# A minibinder against TonB from Segatella copri

The starting design was a 71-residue minibinder modelled with one of its strands paired against a strand of the target, the energy transducer TonB from Segatella copri. Every structure and binding change described here came from computation, and none was measured.

Target sequence, possibly a single domain: LEKKCKYPIEFQKNNLEAYVAIEYKTDQQGYIVKKRVVICDNKKFKKITMEIFNQVKTLKIATTEKIDTIYFQYKIQGSPTLIHSKVDVKIIGYGYNNKSILMK

Starting binder: QNFNFSDSDGYRLILLAQDKNGRPRILQEPSSSGDFERLFDFALRRGYKILAEMLVDSNGNIISAIEFLRQ

In silico complex, binder last:
Amino acid sequence: LEKKCKYPIEFQKNNLEAYVAIEYKTDQQGYIVKKRVVICDNKKFKKITMEIFNQVKTLKIATTEKIDTIYFQYKIQGSPTLIHSKVDVKIIGYGYNNKSILMK
Amino acid sequence: QNFNFSDSDGYRLILLAQDKNGRPRILQEPSSSGDFERLFDFALRRGYKILAEMLVDSNGNIISAIEFLRQ
């Protein structure tokens, strides 16, 4: 389950949220040649966000060399956290607050 | 009688996508296959536009979802 869930279950159970931005550069083929995290308000999310970025961008082919920034937000469903105005990838955790937790 | 799930946990990955003609496509892979990256790769190779990804438990509850808001 841990490898299959991009919003780690442990993070969801602890109501951890984050806003992460990755700056990247593409070559003329559209492959990523440089990348770095430029915004991260919760360091626990840094590594997993880079892993998601690599899965999405590594397979994408484009004909344009460019520098761009992609914005990720991790939000627990129902939390009071506002969605940032600049979000490219919204990752929602339903808290996996299994029904046993809700019954208590 | 309860259906007993194996050690695979019974989770499913569901991709919501559009094909090249804009038709909706729902792609699923049960957790027993274990390789959700292959499902994403399959969709991208076919030129599908990935709109969302959902991880769902055996009871149908959404555990997490990813919305791809940039084209």

Binder residues I63, A65, E67 and L69 made backbone hydrogen bonds to target Y94, I92, K90 and D88, respectively. Binder E53, E67 and R70 added salt bridges, while Y11, F36 and L55 packed against the target's N-terminal segment. Each new design was built on the best so far, the incumbent, and compared with it. Edits always refer to binder residues.

## The paired strand and its surroundings

The binder with E67P was predicted to underperform the incumbent by a wide margin. E67, in the fourth strand, had held target K90 through backbone hydrogen bonding, packing and a salt bridge. Proline lacks both the amide hydrogen and the charge, and probably disrupted the pairing, though no reliable pose emerged to confirm this.

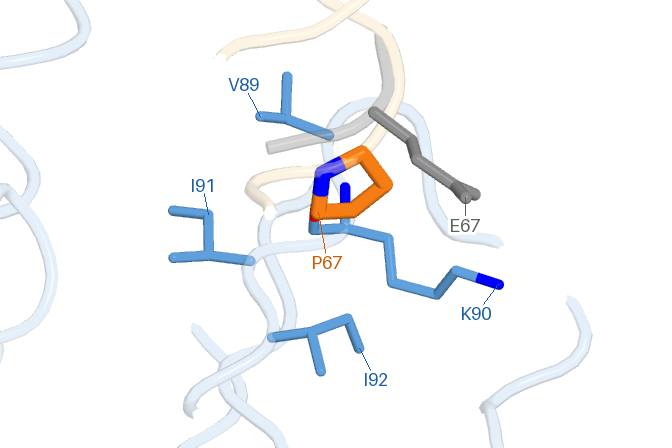
E67P, laid onto the earlier pose beside target V89 to I92, with the old side chain gray, the new one orange and target residues blue. These views use one predicted model apiece and draw its polar contacts as dashes; some don't hold up in repeat predictions, and the text doesn't count them.

The A65K variant was predicted to bind more tightly than the incumbent. Lysine kept the backbone bond to target I92 and added packing on Y94, plausibly by laying its long hydrocarbon stem against the ring. Binder helix residues F40 and L44 also gained contacts. A65K was carried forward.

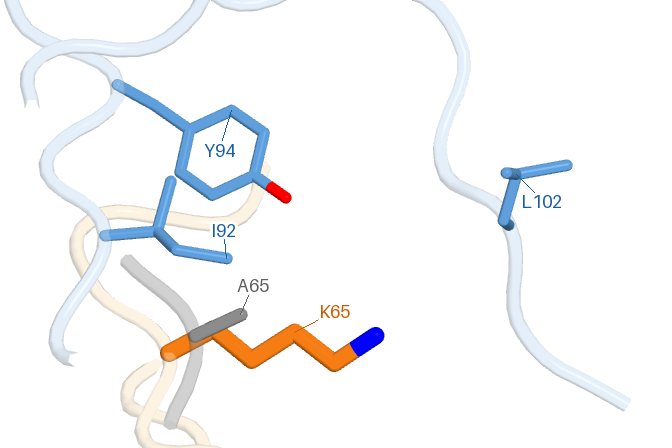
A65K with target I92, Y94 and L102.

S33D/L69F was computed to be unfavorable for binding. Loop position 33 had no steady target contact with either side chain. At 69, just past the paired strand, phenylalanine kept the backbone bond to target D88 but traded packing on V87 for K90. The ring may have fitted less well, although neither edit was tested alone.

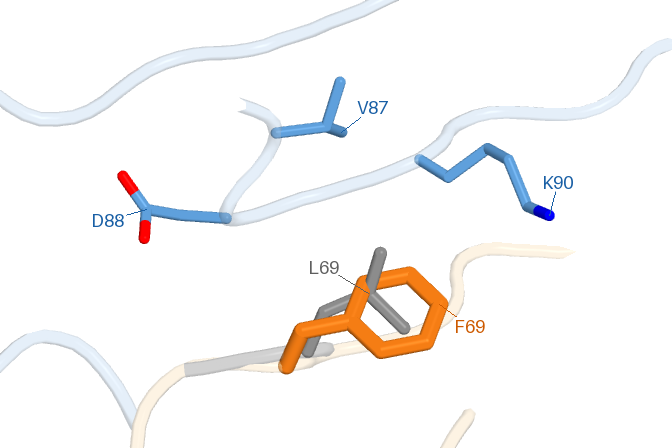
L69F with target V87, D88 and K90.

The binder with I50E fell far short of the incumbent in predicted binding. I50, in the third strand, had packed on target L59; glutamate found no lasting partner, and the pose shifted. A charge was probably ill suited to this hydrophobic spot.

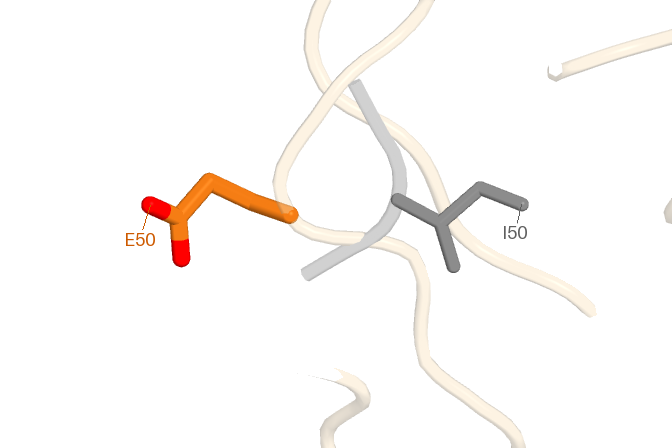
I50E, with the old binder laid onto the new pose and no target residue near enough to draw.

The E67L/L69V variant was expected to bind much less tightly. Both positions kept their backbone bonds, but L67 could not form the salt bridge to target K90, and the shorter V69 packed on K90 in place of V87. Either loss could have mattered.

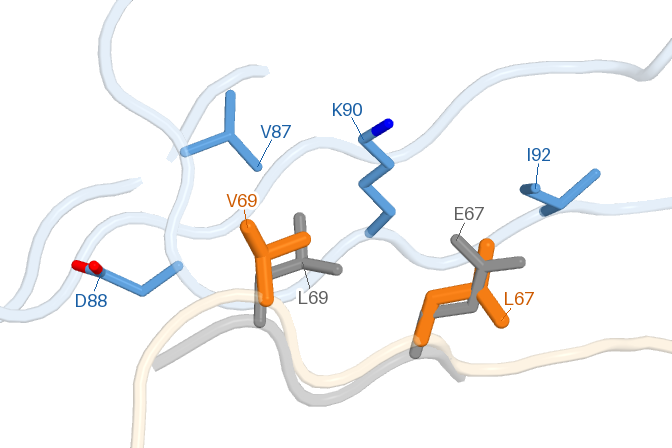
E67L/L69V with target V87, D88, K90 and I92.

I63A came out as unfavorable in the prediction. Alanine preserved the fourth strand's backbone bond to target Y94 and packed on L1, while binder S31, F40 and E53 lost contacts elsewhere. The larger isoleucine may have helped seat the binder, but the local contacts did not explain the decline.

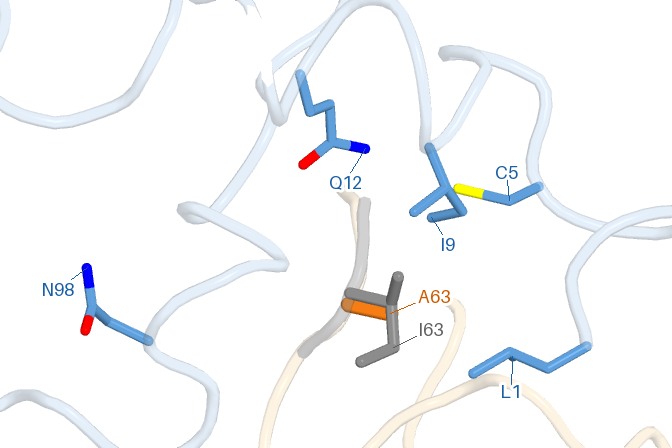
I63A with target L1, C5, I9, Q12 and N98.

## The flanking loops and the helix face

The binder with E53D/R70L was predicted to underperform the incumbent. E53, in the third strand, had formed a salt bridge with target K6, which the shorter aspartate lost. Near the binder's C-terminus, R70 had bridged to target D68 and D88 and hydrogen bonded to the T69 backbone; leucine offered only packing, on L59, K60 and D88. Charge pairing was lost at both sites, so their effects could not be separated.

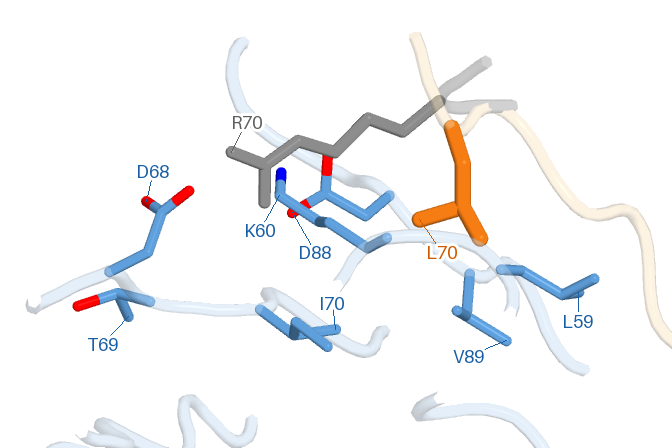
R70L with target L59, K60, D68, T69, I70, D88 and V89.

The N61E variant was predicted to bind about as tightly as the incumbent and was not kept. N61, in the loop before the paired strand, had only grazed target I101, and glutamate made no steady contact, suggesting little was at stake in this swap.

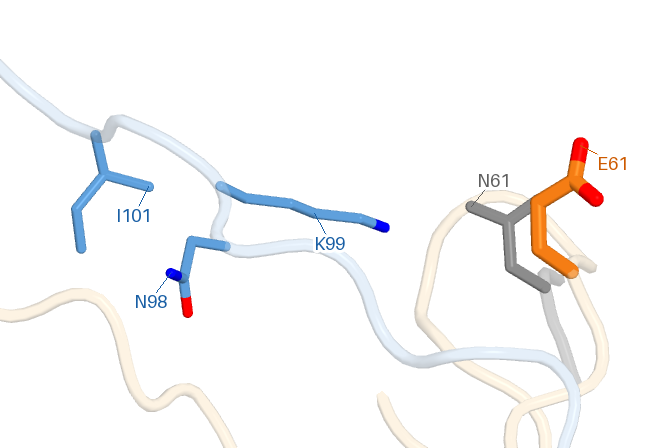
N61E with target N98, K99 and I101.

F40Y was computed to be favorable. This helix residue had packed on target Q55 and L59, and as tyrosine it packed on V56 instead. Binder D41 gained a salt bridge to target K57, and binder E53 added packing on K6. The hydroxyl had no evident hydrogen-bond partner, so the benefit may have come from a resettled helix. F40Y joined A65K in the incumbent.

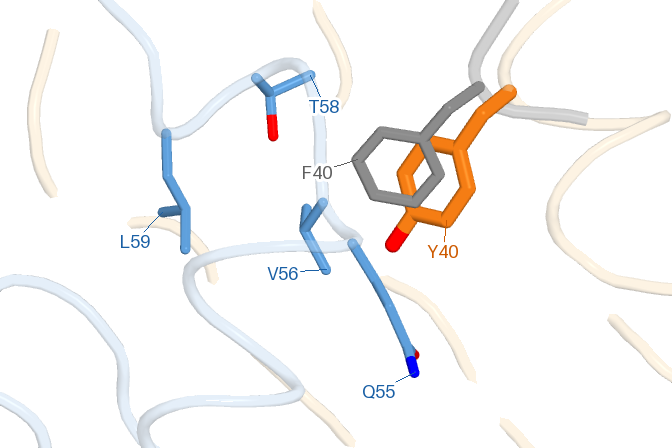
F40Y with target Q55, V56, T58 and L59.

The binder with F68H was predicted to lag far behind the incumbent. F68, in the paired strand, had packed on target V56, L59 and V89, whereas histidine only brushed its neighbors. The smaller, more polar ring was probably a poor match for that hydrophobic patch.

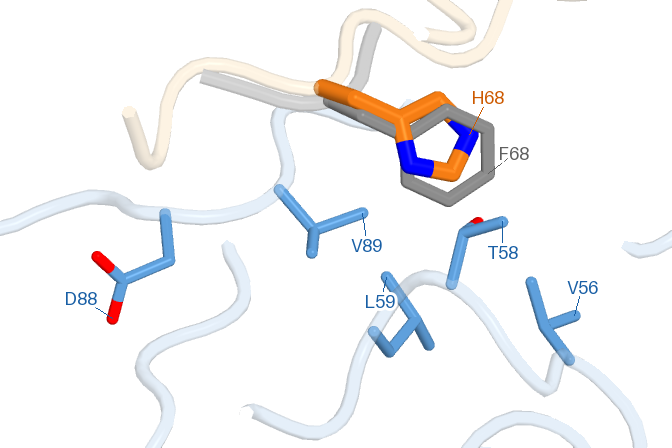
F68H with target V56, T58, L59, D88 and V89.

## Around the target's N-terminal segment

The S33D/S64V variant was expected to bind more tightly than the incumbent. In the paired strand, S64 had only skimmed the target, while valine, a good strand former, packed on Y7. In the loop, D33 now packed on target K4 and binder D35 formed a salt bridge with it, replacing backbone bonds from binder S31 and G34. S33D had made no contact when paired with L69F, so its role seemed to depend on context. Both edits were carried forward, with neither earning the credit alone.

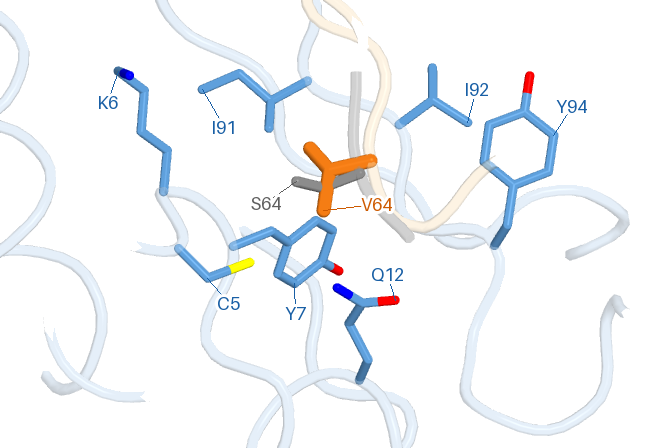
S64V with target C5, K6, Y7, Q12, I91, I92 and Y94.

L55Y was computed to be strongly unfavorable. L55, in the third strand, had packed on target L1 and C5. Tyrosine may have been too bulky there, but no trustworthy pose was available to check.

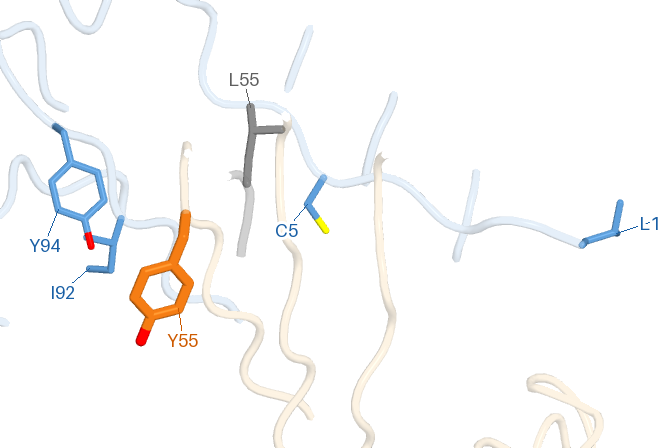
L55Y with target L1, C5, I92 and Y94.

The binder with V64A/K65I trailed the incumbent badly in predicted binding. Alanine gave up valine's packing on target Y7, and binder D33 and D35 lost their hold on K4. I65 kept the backbone bond to target I92 and packed on Y94. The truncation at 64 was a plausible cause, though losing the lysine could also have contributed.

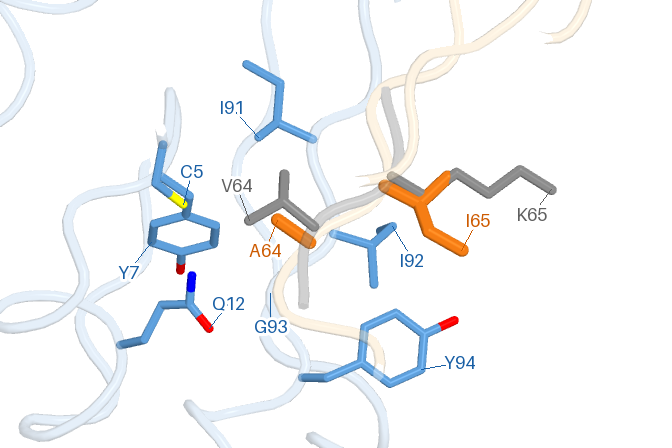
V64A/K65I with target C5, Y7, Q12 and I91 to Y94.

## The rim and its charges

The L44Y variant was predicted to bind less tightly. Leucine had packed from the helix onto target T58; tyrosine instead packed on L59 and hydrogen bonded to its backbone. Binder D33 and D35 lost their contacts with target K4, so accommodating the ring may have cost more than the new bond returned.

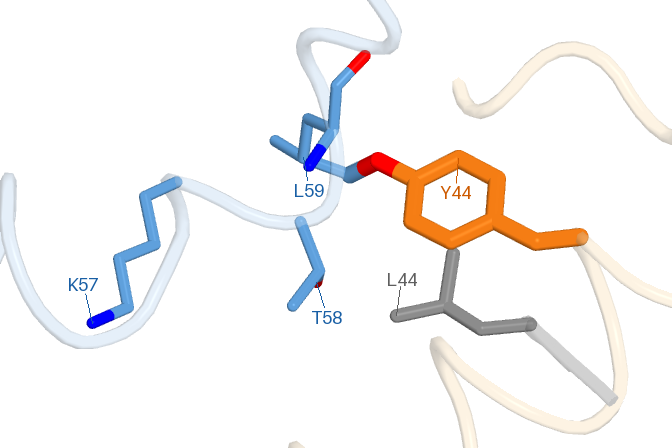
L44Y with target K57, T58 and L59.

N61R was unfavorable in the prediction. Asparagine had lightly touched target K99, and arginine put a positive charge near that lysine. The acidic binder loop also lost its side-chain contacts with target K4. Repulsion was a reasonable explanation, although the neutral result for N61E suggested that an opposite charge offered no reward.

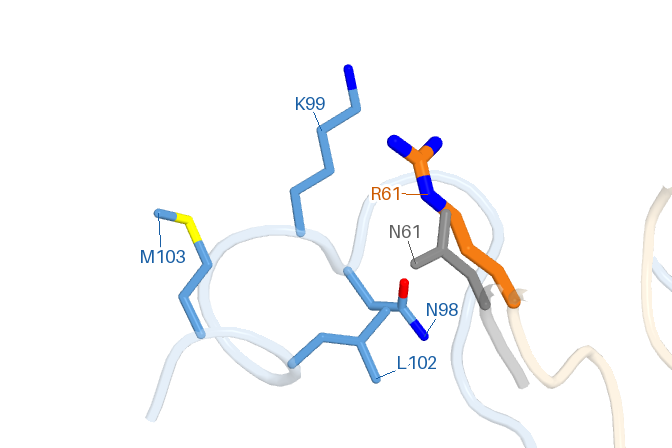
N61R with target N98, K99, L102 and M103.

The binder with E53K was predicted to underperform the incumbent severely. Glutamate had packed on target K6 and formed a salt bridge with it, while lysine made no stable contact. Reversing the charge probably turned attraction into repulsion.

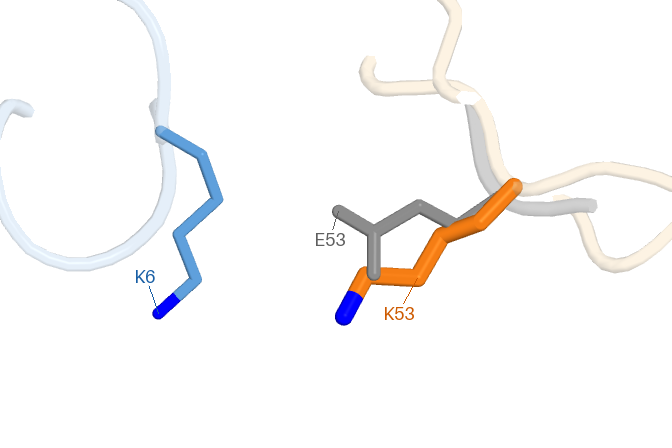
E53K with target K6.

## What the target wants from a binder

The best design carried S33D/F40Y/S64V/A65K. It had a confidently modelled interface and was predicted to bind far better than the start.

Final binder: QNFNFSDSDGYRLILLAQDKNGRPRILQEPSSDGDFERLYDFALRRGYKILAEMLVDSNGNIIVKIEFLRQ

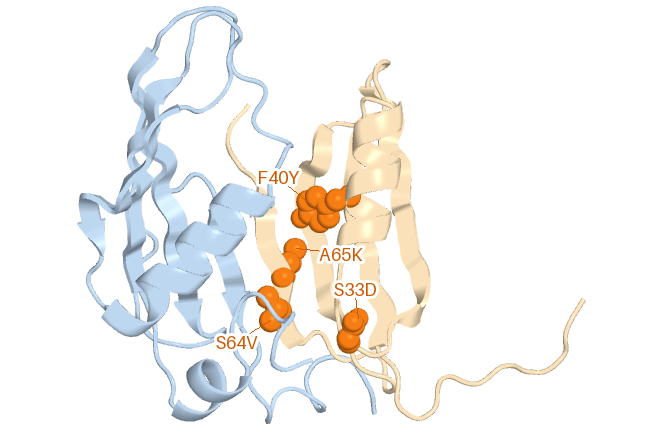
The final complex, with the target pale blue, the binder pale orange and side chains that differ from the start as orange spheres.

The predictions favored an unbroken strand, with binder positions 63, 65, 67 and 69 bonded to the backbone of target Y94, I92, K90 and D88. Along it, the preferred side chains were isoleucine at 63, valine at 64 against target Y7, lysine at 65, phenylalanine at 68 against target V56 and V89, and leucine at 69 against target V87. Nearby, they favored aliphatic residues at binder 44, 50 and 55, and tyrosine at 40.

Complementary charges surrounded this packing: binder E53 met target K6, E67 met K90, the D33 and D35 loop met K4, and R70 met D68 and D88. The support for D33, V64, L69, R70 and the charge of E67 came largely from paired edits and was less certain.

The predictions argued against proline at binder 67, glutamate at 50, histidine at 68, alanine at 63, tyrosine at 44 or 55, and positive charge at 53 or 61, close to the target's lysines.